Client: My target is odorant-binding protein 5 from Osmia, and my binder is a nanobody. How does the starting design sit on it?

Target: MAVAINAEPDDVYLDLMKDQLIHCAKKNGLTEKTPKEIFYNELERGEEKASCLVECTMKLRSFIKDSKINLDNVQEFLKIVHADEPDLLKQKQKTAVDCFDKVKDIDGCKMAFSYVKCFMEN

Starting nanobody: EVQLAESGGGLVEPGGSLRLSCAASGRTSGIYAMGWGRQAPGKQRELVATISLRGRTKYVDSVKGRFTISRDNAKNTVYLQMNSLKPEDTAVYYCNAKLIPPDGTKTDSWGQGTQVTVSS

Structure prediction before any mutation:
Amino acid sequence: MAVAINAEPDDVYLDLMKDQLIHCAKKNGLTEKTPKEIFYNELERGEEKASCLVECTMKLRSFIKDSKINLDNVQEFLKIVHADEPDLLKQKQKTAVDCFDKVKDIDGCKMAFSYVKCFMEN
Amino acid sequence: EVQLAESGGGLVEPGGSLRLSCAASGRTSGIYAMGWGRQAPGKQRELVATISLRGRTKYVDSVKGRFTISRDNAKNTVYLQMNSLKPEDTAVYYCNAKLIPPDGTKTDSWGQGTQVTVSS
Repeated sequence: MAVAINAEPDDVYLDLMKDQLIHCAKKNGLTEKTPKEIFYNELERGEEKASCLVECTMKLRSFIKDSKINLDNVQEFLKIVHADEPDLLKQKQKTAVDCFDKVKDIDGCKMAFSYVKCFMEN
Repeated sequence: EVQLAESGGGLVEPGGSLRLSCAASGRTSGIYAMGWGRQAPGKQRELVATISLRGRTKYVDSVKGRFTISRDNAKNTVYLQMNSLKPEDTAVYYCNAKLIPPDGTKTDSWGQGTQVTVSS
């Protein structure tokens, strides 16, 4: 069974980050894909170019600093996006912490991809 | 930079209706909510209706049941349907867009405003 990206919430995140995603896609040779195609296909494939696309995007959003997930910035982003949805905010903030713990011993493009995959699947 | 263009204001009798429109153009990525504020003479601007990217709406109590905010995501346009208008709704109505810049700092963008006058 294919794990669908959380359709409505994940679409909001993709829309908010689409300029960064498009920029990073061009940098990584993925010029013919939409933001949704990139996340949907790359969650399934785990390809090296896709992993580095995710890292590039997260760096531009300041979600990665010093080769680590910048959890404080991720949490501030979630507070802004989910300001009107306190129960969902609490759920997403917990997921962000849990997924941080799962990737703390890896780095680079693999860390970024694994973090986003963990966050989107939970 | 985002540009917000309001239209639809005017003079209307109490109990009447108006529909405001706001089109967003320019750098519209990063808009996570849109809305309408109003500023009556001598008062501070207040946000009266908002709509999120997921379509969740919020209203101040004074307009609940009378005003409806809606959004056309394909056009980056937000609408405010104002029914059962009262003299106290008289104000300049401003379109609002809430943006997340890359560094995570929130910013608001506001349009130039459109006058709504409710008078017999």

Consultant: The prediction cannot place it reliably. All structures and outcomes here are computed, not measured. Numbering runs sequentially along each chain, with no antibody scheme.

Client: What about S29Q/Y32D in the nanobody's CDR1?

Consultant: Neither old residue has a known partner. The variant is inferior by the score and remains unplaced, so contacts cannot explain why.

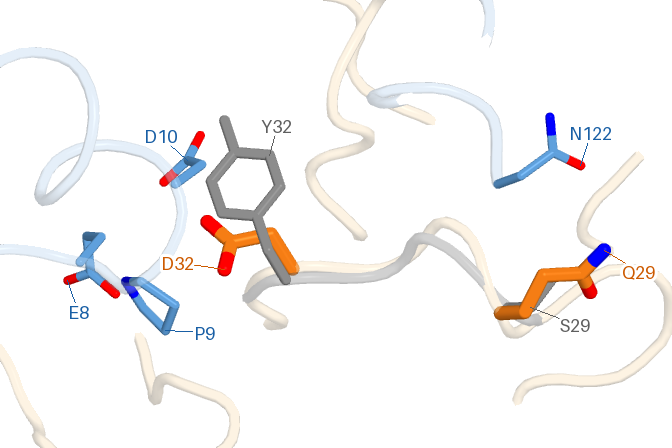
S29Q/Y32D near target E8, P9, D10 and N122, with the old binder overlaid on the new pose, old side chains gray, new ones orange and target residues blue. In every panel, a dashed line is a polar contact in that particular model; only those that persist from model to model count as bonds in the text.

Client: And G30H/I31Y, in the same loop?

Consultant: These also have no established contacts. The score rates the bulkier pair inferior, and no dependable pose emerges.

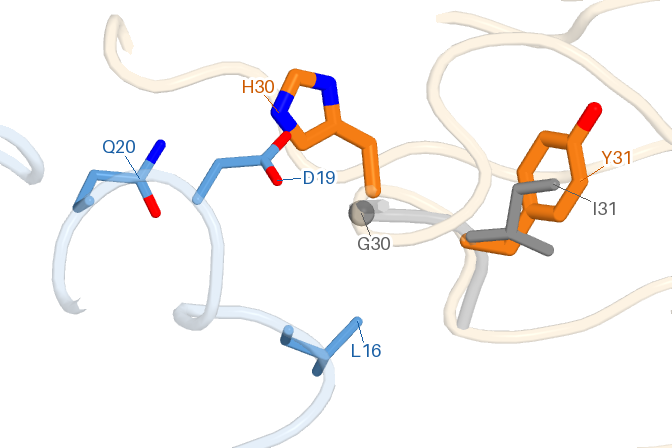
G30H/I31Y with target L16, D19 and Q20.

Client: What does Y32R/I100M do?

Consultant: It puts a charge in CDR1 and a flexible side chain in CDR3, again without known partners. It is inferior by the score, with its placement still uncertain.

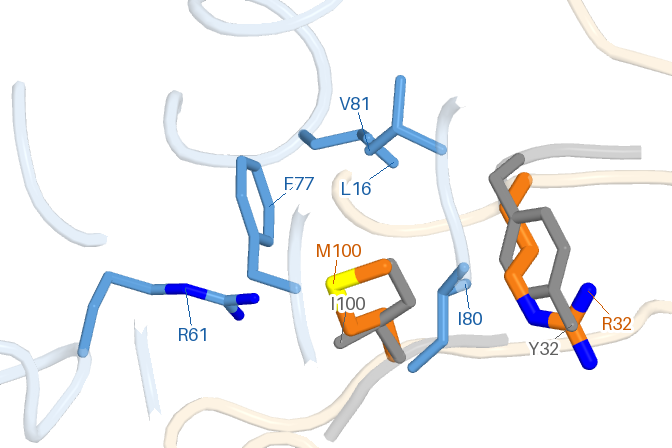
Y32R/I100M with target L16, R61, F77, I80 and V81.

Client: How about R54P/K58N?

Consultant: That removes two positive charges from CDR2, neither with a defined contact. By the score it is inferior, and there is no trustworthy interface to interpret. The starting sequence remains the working design.

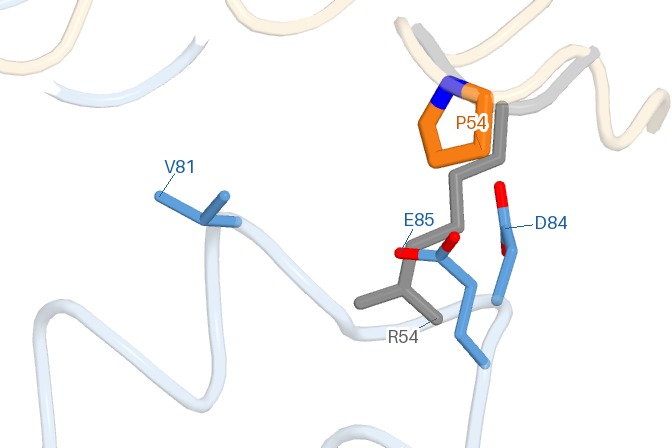
R54P near target V81, D84 and E85, with the old binder overlaid on the new pose.

Client: And A33L/I100V/K106P?

Consultant: A33 is in CDR1 and the others are in CDR3, all without assigned partners. This variant is superior by the score and becomes the working design. It has a credible pose: V100 makes a backbone hydrogen bond to target R61 and rests against target F77 and I80. P106 also meets I80, while L33 grazes target D84. Compact nonpolar side chains probably suit this hydrophobic helix face, though no single substitution can take the credit.

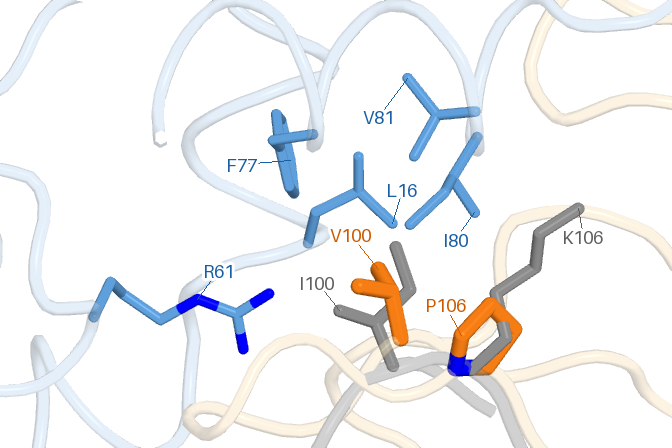
I100V/K106P with target L16, R61, F77, I80 and V81.

Client: What happens with K58G/P102D?

Consultant: K58 in CDR2 lies against target D84, and P102 in CDR3 against target R61. The result is far inferior by the score, and the pose becomes unreliable. Losing a lysine beside an acid or a proline that stiffens the loop could each be responsible.

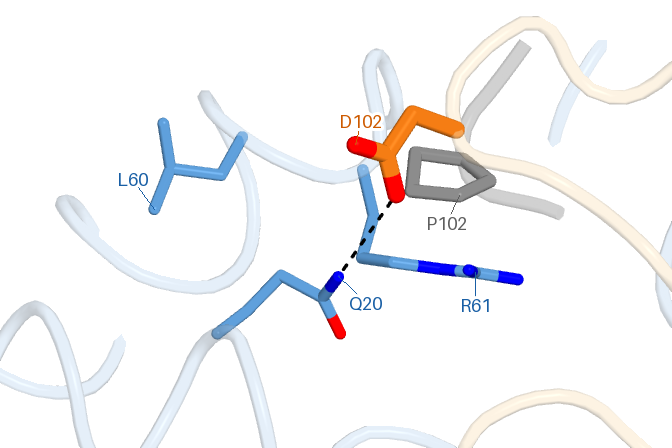
P102D with target Q20, L60 and R61.

Client: And S52N alone?

Consultant: S52 in CDR2 only brushes target E85. The score rates this variant far superior, so N52 joins the working design. It hydrogen-bonds to both D84 and E85 in a target loop. The longer side chain likely brings its amide donor within reach of acids that serine could scarcely engage.

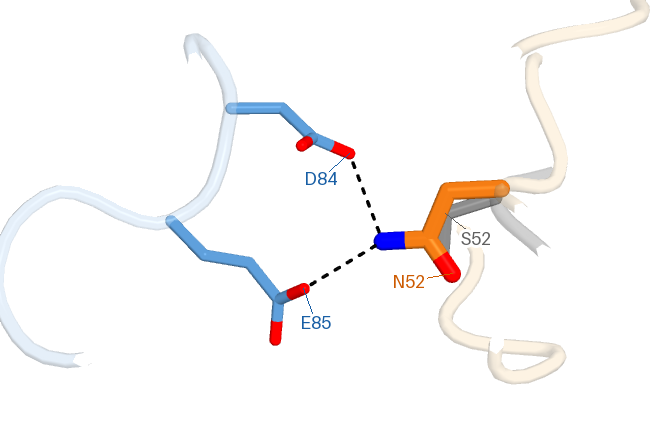
S52N with target D84 and E85.

Client: What about R56Y, nearby?

Consultant: R56 lies along target E85 and forms a salt bridge with it. Tyrosine is inferior by the score. It touches D84 and E85 but cannot pair charges. Binder R54 and K58 gain salt bridges to E85 and D84 respectively, but R54 loses its bridge to target D10, N52 its bond to D84, and binder G30 its backbone bond to target L16. The rearrangement apparently costs more than it returns.

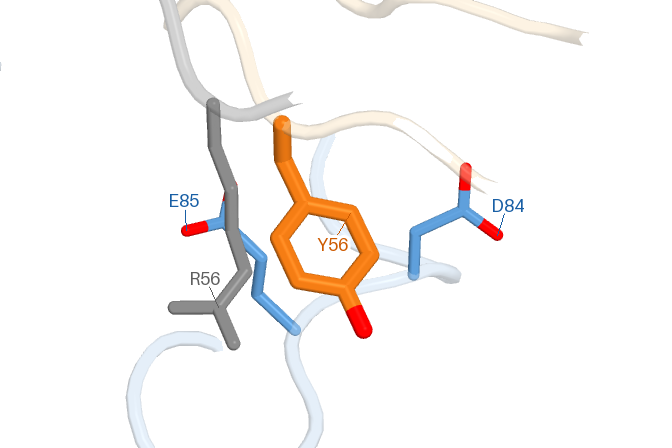
R56Y with target D84 and E85.

Client: How does N52Y/L53G/R54P fare?

Consultant: N52 bonds to target D84 and E85, and L53 nestles against target V12 and L16. R54 bridges to target D10, hydrogen-bonds to Y13 and contacts V12 and L88, though it sits near the like-charged K92. This variant is far inferior by the score and has no reliable placement. Stripping polar and hydrophobic contacts from CDR2 together is the likely cause.

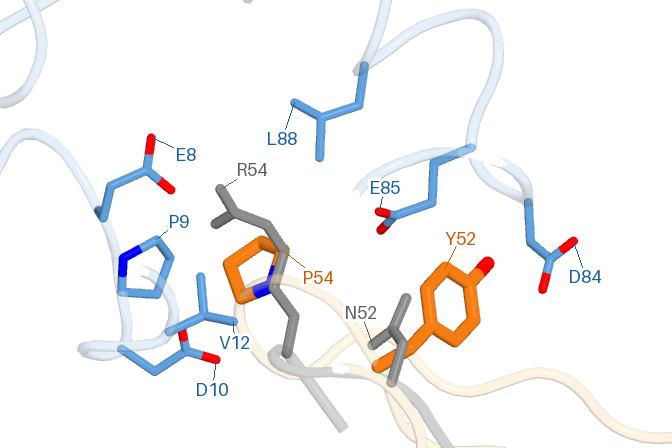
N52Y/R54P with target D10, V12, D84, E85 and L88.

Client: And S29N/P101D/P102E?

Consultant: S29 bonds to the backbone of target L16 and touches target D19. In CDR3, P101 skims target R61 and P102 leans on it. By the score the variant is far inferior, with an uncertain pose. Acids near an arginine look attractive, but removing both prolines may loosen the loop, and the added charge may suit this acidic target poorly. S29N could also contribute.

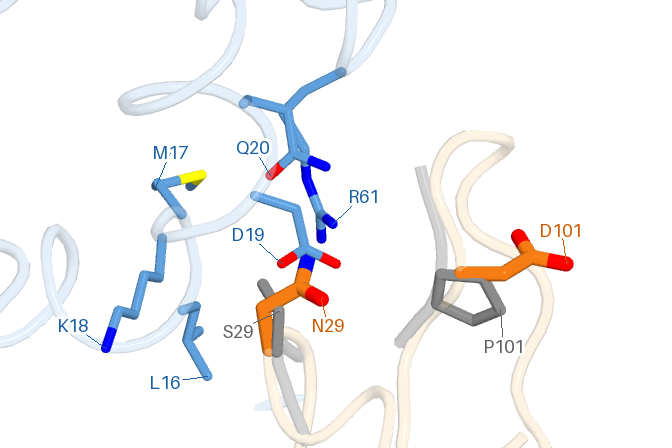
S29N/P101D near target L16, D19, Q20 and R61, with the variant overlaid on the earlier pose.

Client: What about P101L/G104V in CDR3?

Consultant: P101 has just that faint contact with target R61, and G104 hardly reaches target I80. The pair is superior by the score and enters the working design. V104 fits against target N73, E76 and F77, while L101 still only grazes R61. Binder V100 adds target V81, P102 trades its R61 contact for a backbone bond to target S62, and S29 swaps its bond to target L16 for one to D19. Valine covering more of the helix is a plausible reason, but it is not tested alone.

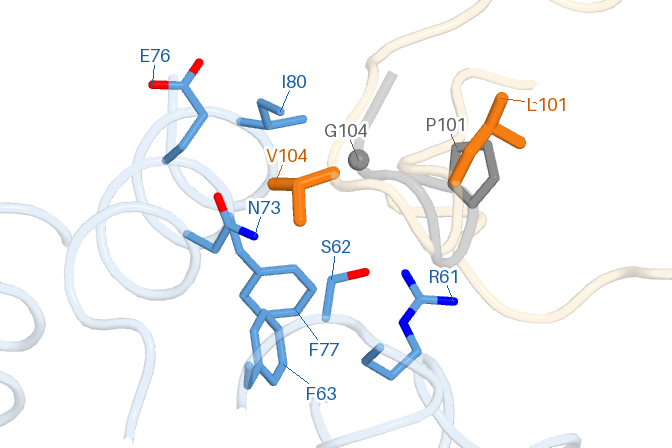
P101L/G104V with target R61, S62, N73, E76, F77 and I80.

Client: What does N52R do?

Consultant: It replaces the amide that bonds to target D84 and E85. The score finds it inferior, and N52 stays. Arginine does form salt bridges with both acids and a bond to the backbone of target V81, but binder R54 loses contact with target L88. Perhaps the larger side chain disturbs its neighbor; complementary charge alone does not ensure a better predicted fit.

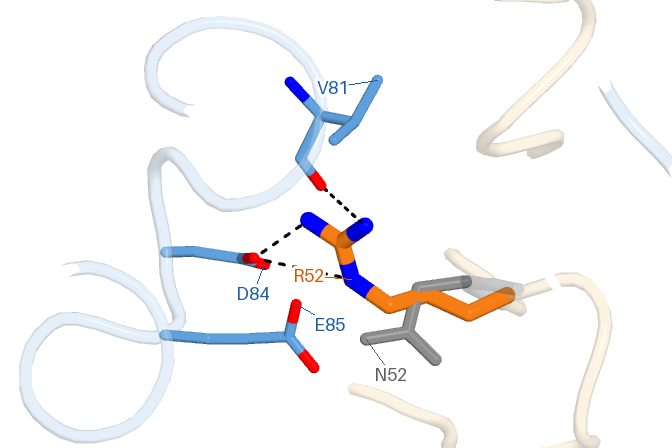
N52R with target V81, D84 and E85.

Client: And S29I/R54A?

Consultant: S29 hydrogen-bonds to target D19, while R54 bridges target D10 and E85 and lies against L88. This variant is far inferior by the score, and the prediction no longer settles on a pose. Neither new side chain can make those polar interactions, so either loss may matter.

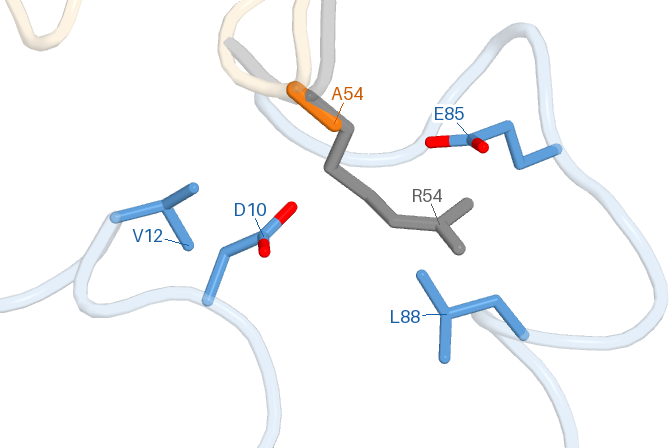
R54A near target D10, V12, E85 and L88, with the variant overlaid on the earlier pose.

Client: How about V100P?

Consultant: V100 contacts target F77, I80 and V81, and its backbone bonds to target R61. Proline proves far inferior by the score, leaving no dependable pose. It lacks a backbone NH and restricts the chain's shape, which could disrupt both the bond and the hydrophobic fit.

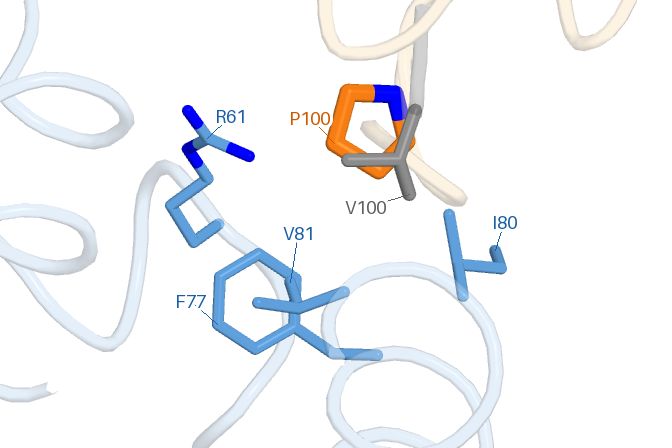
V100P with target R61, F77, I80 and V81.

Client: And R27K/Y32E/P102L?

Consultant: In CDR1, R27 brushes target D19 and Y32 covers target I80 and V81. The backbone of P102 bonds to target S62. The score puts this variant down as far inferior, and its placement is unreliable. A charge against a hydrophobic patch is one suspect, and the lost proline is another.

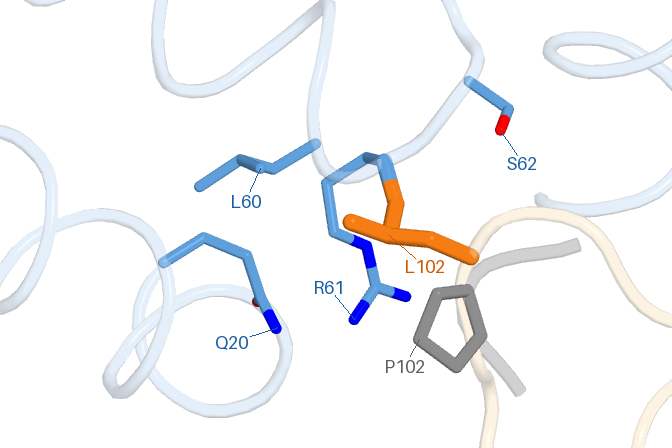
P102L with target Q20, L60, R61 and S62.

Client: What about D103L?

Consultant: D103 in CDR3 makes only glancing contact with target S62. Leucine is inferior by the score and touches S62 just as lightly. The contacts do not explain the difference.

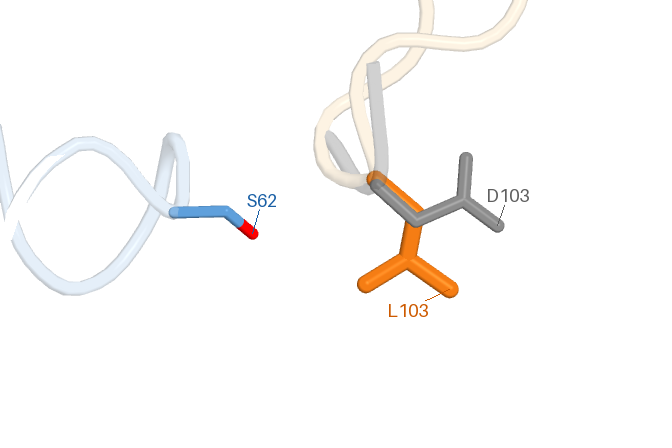
D103L with target S62.

Client: Which design is best overall?

Consultant: The one carrying A33L/S52N/I100V/P101L/G104V/K106P. It is far superior to the start by the score, with a confidently predicted interface.

Final nanobody: EVQLAESGGGLVEPGGSLRLSCAASGRTSGIYLMGWGRQAPGKQRELVATINLRGRTKYVDSVKGRFTISRDNAKNTVYLQMNSLKPEDTAVYYCNAKLVLPDVTPTDSWGQGTQVTVSS

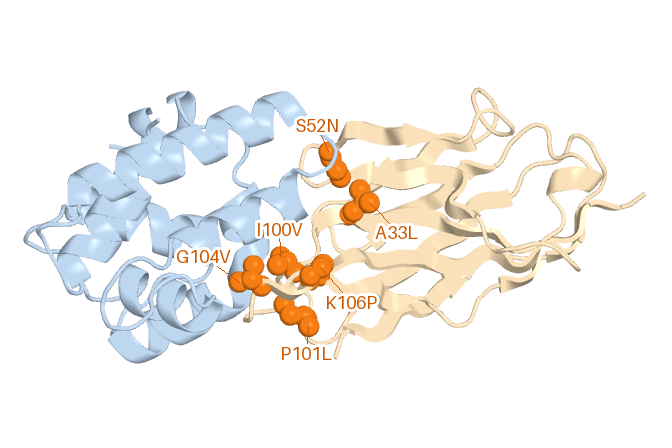
The final complex, with the target pale blue, the binder pale orange and side chains that differ from the start as orange spheres.

Client: So what does this target want from a binder?

Consultant: The predictions favor nonpolar cover for the target helix bearing F77, I80 and V81, supplied by binder V100, V104, P106 and the ring of Y32. Binder L53 does the same for target V12 and L16. The target's acids favor well-placed donors and positive charges: binder N52 for D84 and E85, R54 for D10 and E85, and a small hydroxyl at S29 for D19. Backbone bonds complete the interface, from binder G30, V100 and P102 to target L16, R61 and S62 respectively.

The predictions disfavor proline at binder position 100, arginine at 52, tyrosine at 56 and leucine at 103. They also argue against putting a charge at 32 or replacing S29, R54 or P102, although that evidence comes only from combined substitutions.